Mutations in an antibody Fv against the RLT1 HARE-type domain

The starting antibody Fv covered a mixed surface of helix, strand and loop on the HTH HARE-type domain of Arabidopsis thaliana homeobox-DDT domain protein RLT1. All structures and binding outcomes here are computational predictions, and none was measured in an experiment.

Target sequence: GTVKFAAFHVLSLEGSKGLTVLELADKIQKSGLRDLTTSKTPEASISVALTRDVKLFERIAPSTYCVRAP

Starting Fv: VH: QVQLQQSGPRLVRPSQTLSLTCAISGDSVSNTLRAWSWIRQSPSRGLEWLGRTYYRSSWVNDYAVSVKSRITVNPDTSRNQFTLQLNSVTPEDTALYYCAREELSSDGFGFAYWGQGTLVTVSS VL: QSALTQPASVSGSPGQSITISCTGTSSDIGALDEVSWYQQHPDKAPKVLLYDVSSRPSGVSSRFSGSKSGNTASLTISGLQAEDQADYHCSSLTLSRTDVFGGGTKLTVL

The two are predicted to dock like this:
């Protein structure tokens, strides 16, 4: 799937606590949902996905996101 | 409406501690959708973010590398304010100091609310 | 000095478009999509124009737009007006969860 799908999946498991972009990149890589080692800027791709879909993701602390609650 | 009202001394001697207070009305320092920052401005360095405090399961501080060894930013929930303490000041710390509310929600935007500014001079 | 580099000054005529750049390291500006731009008139606190690179708060004119490519973010002001004469500052959240500002750009409207 996409970086956005991988982010959504991992963050859904974290609940309202959320993750920083760095923590999220690490968990996506370790889970095998996407191979981030082929990107020079994996954090940037994740950050763009999180900031551009405000209906799906919510920023709750500096660089820290969760899935937006209804 | 949200307002940030600053207070503190305007003259501080070298080697002393600069202490400023930012009182909040219309919002709460413990609001988890906010972070509370100090930013200063000088002709030679422009705007310079110094540090922040915010609540994420406990109180968290982030500090700029340039001042990390000398700075403390503390929330005060009982008075609904937050403070800046900057130790061992030199004339290079002379600046216009602002407190600011950082919006953390995707519905918010950056440093949208600023205090009135306090010009602090460090000299003997 | 400032972690982010902006041109010291820029000028334009009414009706023209101008662009202000903001460049830093990968860790300071390239790695996160969390760049903001501020307008500051003399003796006033900065006012946010853009956040998250290109998002515009309610009440900010659509003449202000933003973008980022690699380690460089840009603010574009289209349809330049006299009241746009001000200082402009970029800021970014760094990978270390600190904020950094650019040195500022003085825009003169001729």
């Amino acid at each position: 799937g996409t970086v956005k799908f991988a982010a959504f999946h991992v963050l859904s498991l974290e609940g309202s606590k959320g993750l920083t972009v760095l923590e999220l990149a690490d968990k996506i890589q370790k889970s095998g949902l996407r191979d981030l080692t082929t990107s020079k800027t994996p954090e940037a791709s994740i950050s763009v996905a999180l900031t551009r879909d405000v209906k799906l993701f919510e920023r709750i602390a500096p660089s820290t996101y969760c899935v937006r609650a209804p | 409406q949200v307002q940030l009202q600053q207070s503190g001394p305007r003259l501080v001697r070298p080697s002393q501690t600069l202490s400023l207070t930012c009182a909040i009305s219309g919002d709460s320092v413990s609001n988890t959708l906010r972070a509370w920052s100090w930013i200063r401005q000088s002709p030679s360095r422009g705007l310079e973010w110094l540090g922040r405090t915010y609540y994420r399961s406990s109180w968290v501080n982030d500090y700029a590398v340039s001042v990390k060894s000398r700075i403390t930013v503390n929330p005060d929930t009982s008075r609904n304010q937050f403070t800046l303490q900057l130790n061992s000041v030199t004339p290079e710390d002379t600046a216009l100091y602002y407190c600011a509310r950082e919006e953390l929600s995707s519905d918010g935007f950056g440093f949208a609310y600023w205090g009135q500014g306090t010009l602090v001079t460090v000299s003997s | 000095q400032s972690a982010l580099t902006q041109p010291a000054s820029v000028s334009g005529s009414p009706g023209q478009s101008i662009t202000i750049s903001c460049t830093g390291t990968s860790s300071d500006i390239g790695a996160l999509d969390e760049v903001s731009w501020y307008q500051q008139h003399p003796d006033k606190a900065p006012k946010v124009l853009l956040y998250d690179v290109s998002s515009r708060p309610s009440g900010v004119s659509s003449r202000f737009s933003g973008s980022k490519s690699g380690n460089t973010a840009s603010l574009t002001i289209s349809g330049l007006q006299a009241e746009d004469q001000a200082d402009y500052h970029c800021s970014s959240l760094t990978l270390s969860r600190t904020d950094v500002f650019g040195g500022g750009t003085k825009l003169t409207v001729l």

Residues are numbered sequentially along each chain. Initially, the heavy-chain loops met target R59, A61 and P62, while the light-chain loops reached target V21, L22, E43, R59, P62, S63 and Y65.

1. Heavy-chain R52W, L104I and S106D together were expected to hurt binding. The tryptophan and isoleucine preserved their predecessors' contacts, while the aspartate exchanged a hydrogen bond to the target R59 backbone for a salt bridge with target R68. Light-chain D52 lost its salt bridge to target R59, and light-chain E34 its hydrogen bond to target Y65. These losses may have outweighed the new charge pair.

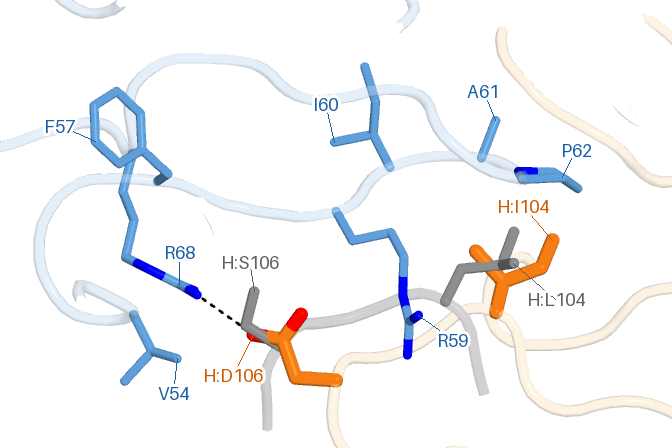
Heavy-chain L104I and S106D near target R59, P62 and R68, with old side chains gray, new ones orange and target residues blue. The close-ups each come from a single predicted structure, whose polar contacts are dashed; the description keeps to bonds found in a majority of the models.

2. Light-chain R97G was predicted to hurt. The CDR-L3 arginine had only grazed target T20, P62 and S63, and glycine made no lasting contact. The salt bridge from light-chain E34 to target R59 also disappeared, as did the backbone hydrogen bond from heavy-chain L104, suggesting that a more flexible loop disturbed its neighbors.

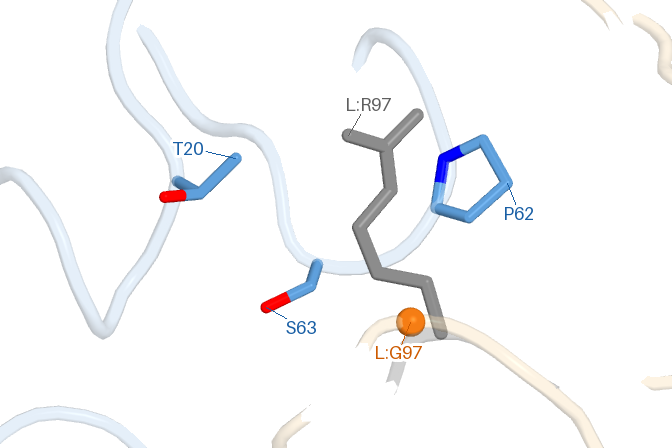
Light-chain R97G beside target T20, P62 and S63.

3. Heavy-chain L104I alone was expected to make little difference. In CDR-H3, isoleucine still lay against target A61 and P62 and also reached I60, but lost the backbone hydrogen bond to R59. Heavy-chain S106 gained a backbone bond to that arginine, possibly compensating.

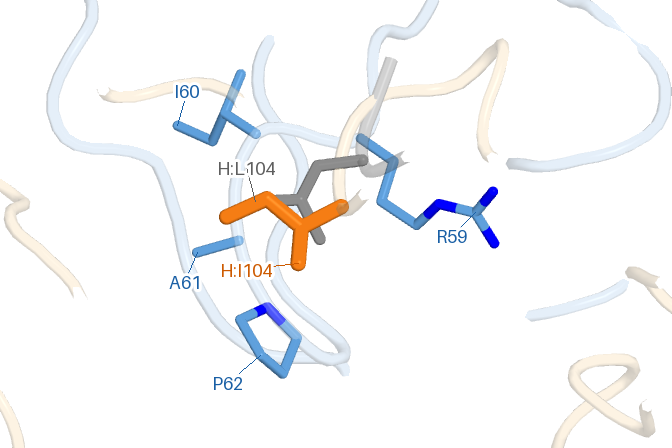
Heavy-chain L104I with target R59, I60, A61 and P62.

4. Light-chain R97K left predicted binding about the same, and the starting design remained the running best. Lysine brushed target T20, P62 and S63 as arginine had. Given the glycine result, a substantial side chain may have supported this loop despite little direct contact.

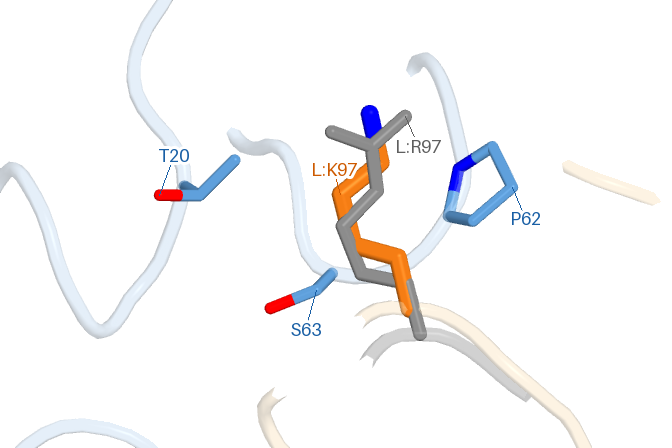
Light-chain R97K near target T20, P62 and S63.

5. Light-chain S54Q was expected to help, and it entered the running best. The CDR-L2 serine had made no persistent contact, whereas the longer glutamine just reached target R52. Elsewhere, heavy-chain R56 gained a hydrogen bond to the target S16 backbone, and light-chain D33 settled against target T51. The glutamine's faint contact hardly explained the benefit, which may have been indirect.

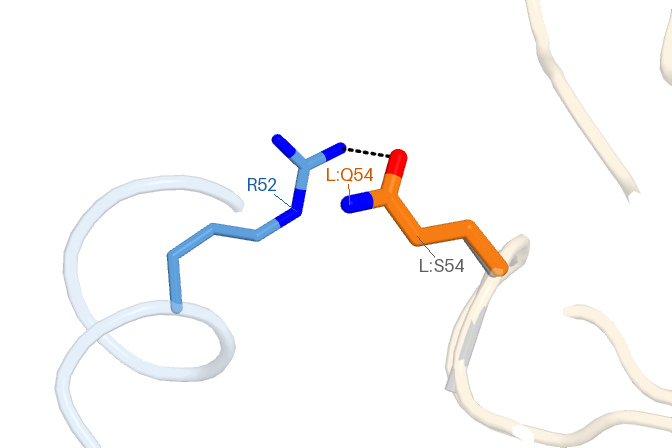
Light-chain S54Q and target R52.

6. With heavy-chain Y54F, binding was expected to suffer. The CDR-H2 ring still rested on target A61 and P62, but heavy-chain L104 lost its backbone hydrogen bond to target R59. The missing hydroxyl had no identified target partner, so the contacts left the preference for tyrosine largely unexplained.

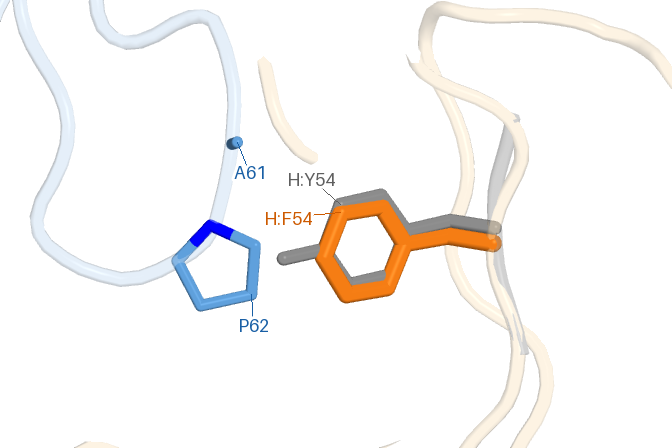
Heavy-chain Y54F beside target A61 and P62.

7. Heavy-chain S105P was expected neither to help nor to hurt, and was set aside. Serine had skimmed target R59, whereas the proline backbone formed a hydrogen bond with it. Proline restricts backbone motion and may have oriented its carbonyl toward the arginine, without evident net benefit.

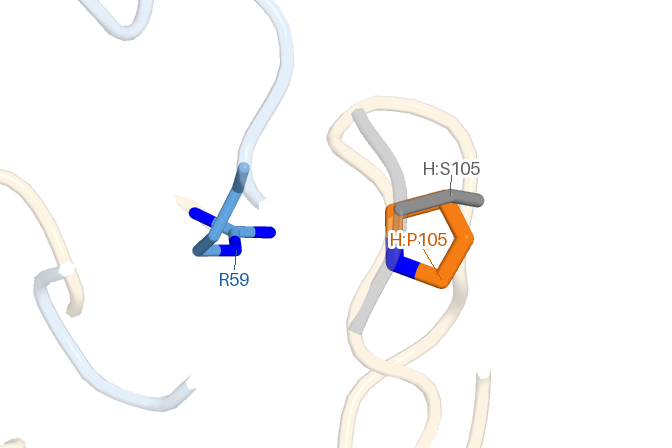
Heavy-chain S105P and target R59.

8. Heavy-chain S105T had no appreciable predicted effect. Threonine made no sustained contact, and heavy-chain L104 lost its backbone bond to target R59 while heavy-chain F109 moved against that residue. Similar outcomes for serine, proline and threonine suggested a tolerant position.

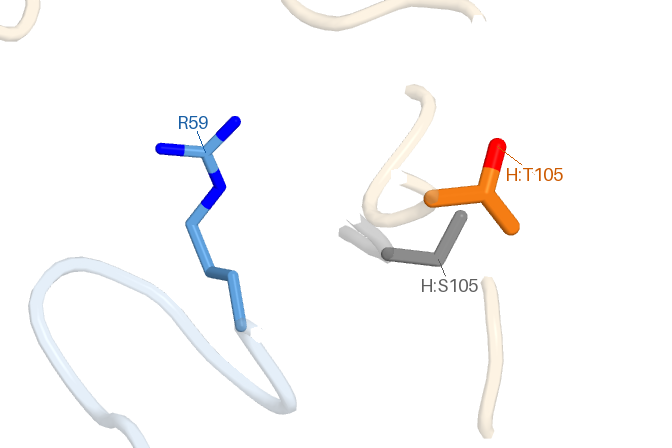
Heavy-chain S105T near target R59.

9. Light-chain D33N was expected to help slightly and was carried forward. In CDR-L1, asparagine retained the hydrogen bonds to target S47 and T51 and the close fit against S47 and V48, but gave up the salt bridge with target R52. That charge pair appeared dispensable, perhaps because exposed salt bridges compete with water, although the contacts did not explain the small gain.

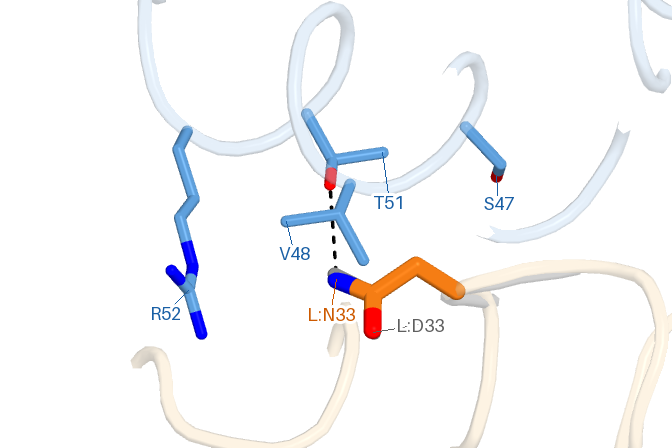
Light-chain D33N with target S47, V48, T51 and R52.

10. Light-chain L32H was predicted to hurt greatly. Leucine had made a nonpolar contact with target V21, and the histidine variant could not be placed reliably on the target. A rigid, polar ring may have suited this spot poorly, but no dependable structure showed why.

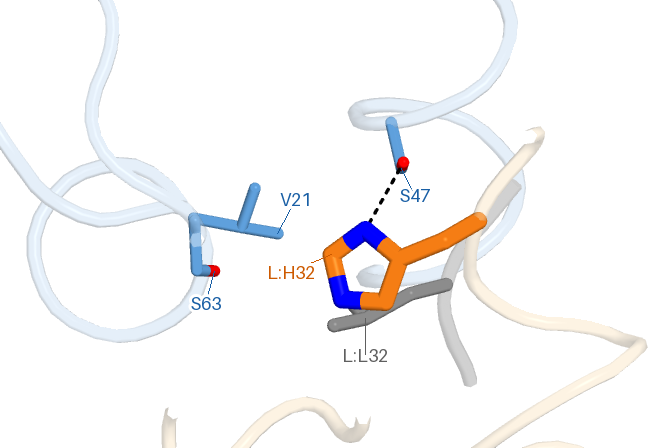
Light-chain L32H with target V21, S47 and S63.

11. Combining heavy-chain T32F and R56I with light-chain G30F was expected to hurt slightly. Isoleucine maintained the arginine's contact with target I60. Neither phenylalanine engaged the target, although the threonine had grazed target I60 and the glycine target A44. The added aromatic bulk thus found no partner, but the cost could not be assigned to one mutation.

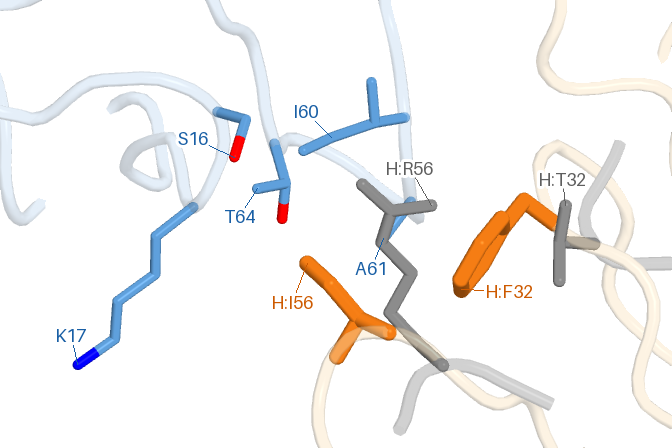
Heavy-chain R56I and T32F near target S16, I60 and A61.

12. Light-chain N33D, L93A and R97H were expected to be neutral overall. Aspartate restored the salt bridge to target R52. Alanine surrendered most of leucine's contact with target P62 and S63, while histidine leaned on P62 and hydrogen-bonded to its backbone. Light-chain E34 lost its salt bridge to target R59 but engaged target S63, so gains and losses may have balanced.

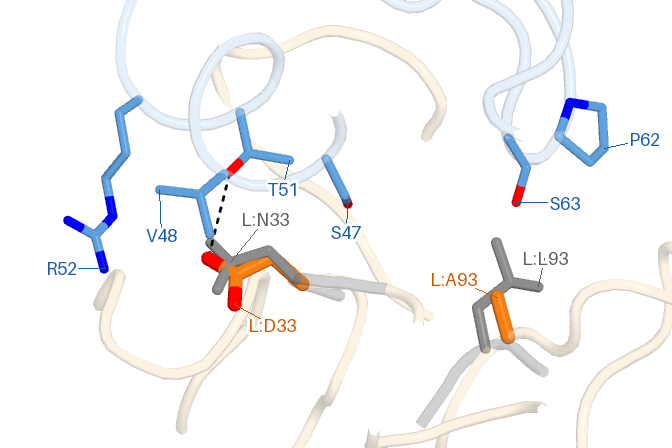
Light-chain N33D and L93A with target S47, R52, P62 and S63.

13. Heavy-chain G108D with light-chain L32S and N33Y produced little change in expected binding. The heavy-chain position stayed clear of the target. Serine lost leucine's contact with target V21, while tyrosine spread across target A44, S47 and V48 and kept the backbone bond to S47. Light-chain L32 was therefore replaceable in this setting, possibly because the neighboring ring compensated.

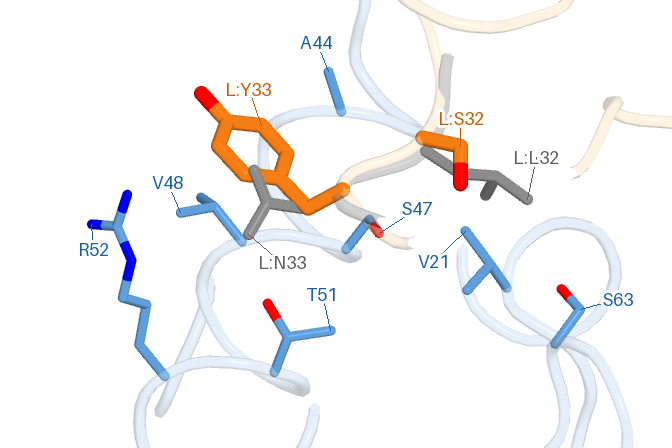
Light-chain N33Y and L32S near target V21, A44, S47 and V48.

14. Heavy-chain S106Q and F109W with light-chain L32D were expected to hurt severely. Glutamine hydrogen-bonded to the target L50 backbone and touched V54 and R59, but tryptophan lost phenylalanine's contact with target R59. Aspartate left target V21 for a hydrogen bond to S47. Placing a charge near the valine was a plausible cost, though this mutation was never tested alone.

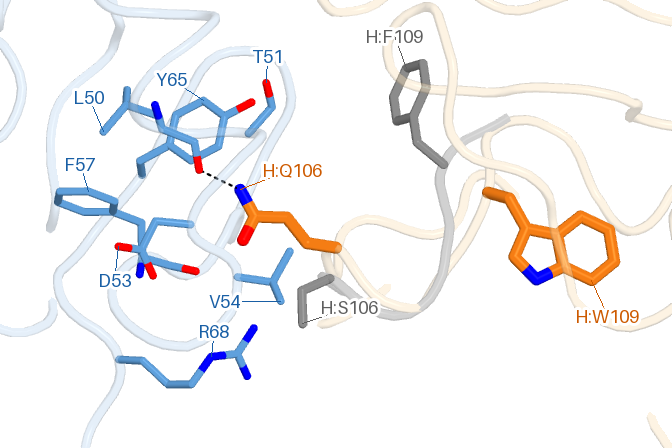
Heavy-chain S106Q and F109W with target L50, V54, Y65 and R68.

15. For light-chain N33Q, the prediction was essentially unchanged. Glutamine kept the backbone hydrogen bond to target S47 and lay against S47, V48 and T51, without asparagine's hydrogen bond to T51. The backbone bond had survived every substitution here, which may explain the position's tolerance.

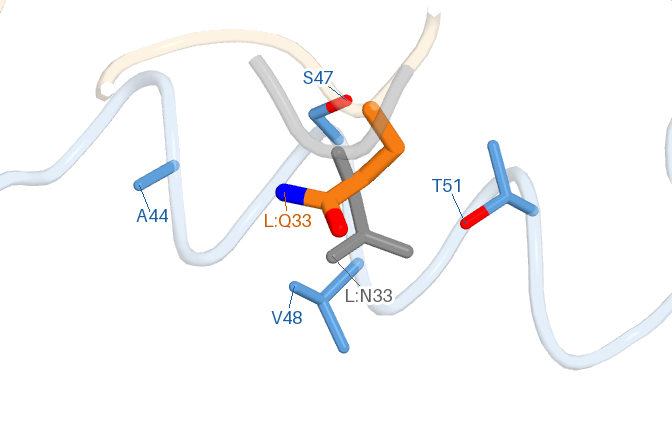
Light-chain N33Q beside target A44, S47, V48 and T51.

16. Heavy-chain S105P with light-chain S55K and R97K was expected to help slightly, and all three joined the running best. Proline again made a backbone hydrogen bond to target R59. Light-chain K55 reached from CDR-L2 to hydrogen-bond with the target T51 backbone, where serine had made no stable contact, while light-chain K97 touched target S63 more lightly than arginine had. Heavy-chain S105P and light-chain R97K had each been neutral in earlier designs, making light-chain S55K a plausible but unproven source of the gain.

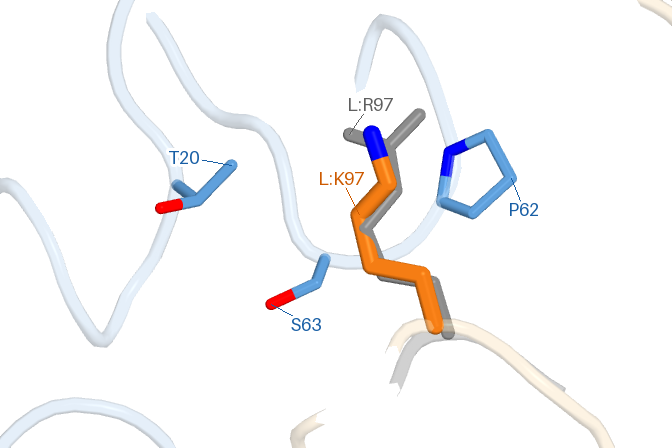
Light-chain R97K with target T20, P62 and S63.

17. Light-chain L93F was expected to hurt badly. The CDR-L3 leucine had fitted against target P62 and S63, and phenylalanine yielded no trustworthy bound arrangement. Since alanine had been tolerated alongside other mutations, excess bulk was a reasonable inference.

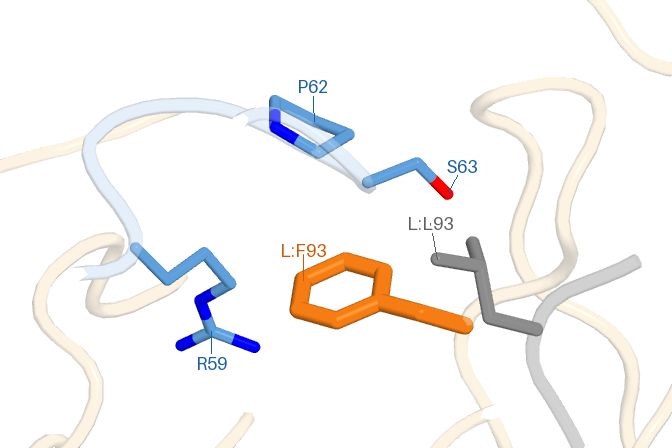
Light-chain L93F near target R59, P62 and S63.

18. Heavy-chain S106T was predicted to be neutral. Serine had contacted target V54, whereas threonine met target R59 and Y65. The extra methyl group apparently redistributed contact without improving it.

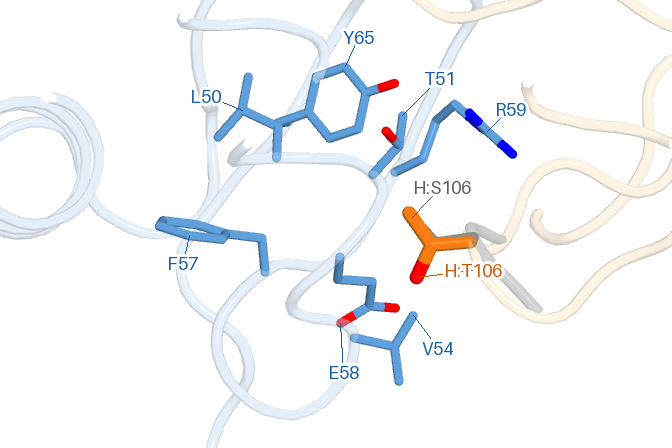
Heavy-chain S106T with target V54, R59 and Y65.

19. The reversions heavy-chain P105S and light-chain N33D and K55S were together expected to hurt. Heavy-chain S105 kept the backbone bond to target R59, and light-chain D33 regained the salt bridge to target R52, but the lysine's bond to the target T51 backbone vanished. Even an added salt bridge between heavy-chain D107 and target R68 did not offset the change. The result was consistent with roles for light-chain K55 and N33, without separating them.

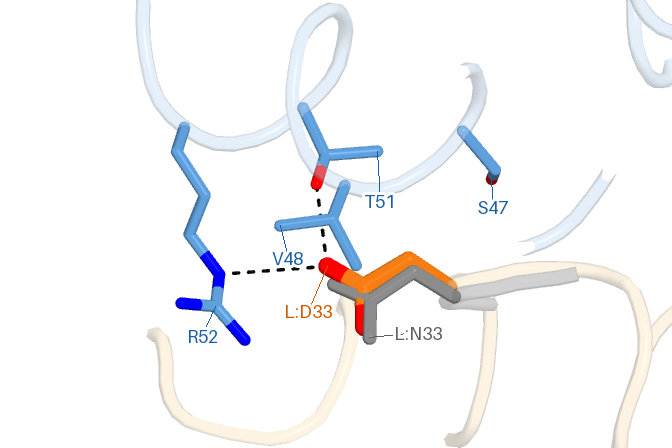
Light-chain N33D beside target S47, V48, T51 and R52.

The overall best design came from trial 16 and carried heavy-chain S105P and light-chain D33N, S54Q, S55K and R97K. It was predicted to bind far better than the starting Fv, with moderate confidence in the modeled interface.

Final Fv: VH: QVQLQQSGPRLVRPSQTLSLTCAISGDSVSNTLRAWSWIRQSPSRGLEWLGRTYYRSSWVNDYAVSVKSRITVNPDTSRNQFTLQLNSVTPEDTALYYCAREELPSDGFGFAYWGQGTLVTVSS VL: QSALTQPASVSGSPGQSITISCTGTSSDIGALNEVSWYQQHPDKAPKVLLYDVQKRPSGVSSRFSGSKSGNTASLTISGLQAEDQADYHCSSLTLSKTDVFGGGTKLTVL

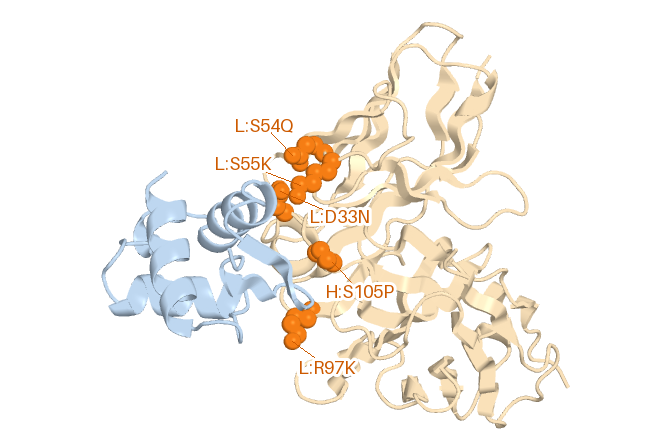
The whole final complex, with the target pale blue, the binder pale orange and side chains that differ from the start as orange spheres.

Overall, the predictions favored a binder that surrounded target R59 with acidic side chains, light-chain E34 and D52, and with backbone hydrogen bonds from heavy-chain positions 104 and 105. The adjoining target stretch from I60 to S63 was covered by heavy-chain R52 and R56, a tyrosine at heavy-chain 54, an aliphatic residue at heavy-chain 104 and leucine at light-chain 93. On the helical side, the models favored leucine at light-chain 32 against target V21, a neutral amide at light-chain 33 against target S47 and V48, and long polar side chains at light-chain 54 and, less certainly, 55 near target R52 and T51.

The predictions disfavored phenylalanine at light-chain 93 or heavy-chain 54, glycine at light-chain 97, and histidine or possibly aspartate at light-chain 32. Designs that added salt bridges to target R52 or R68 showed no predicted advantage.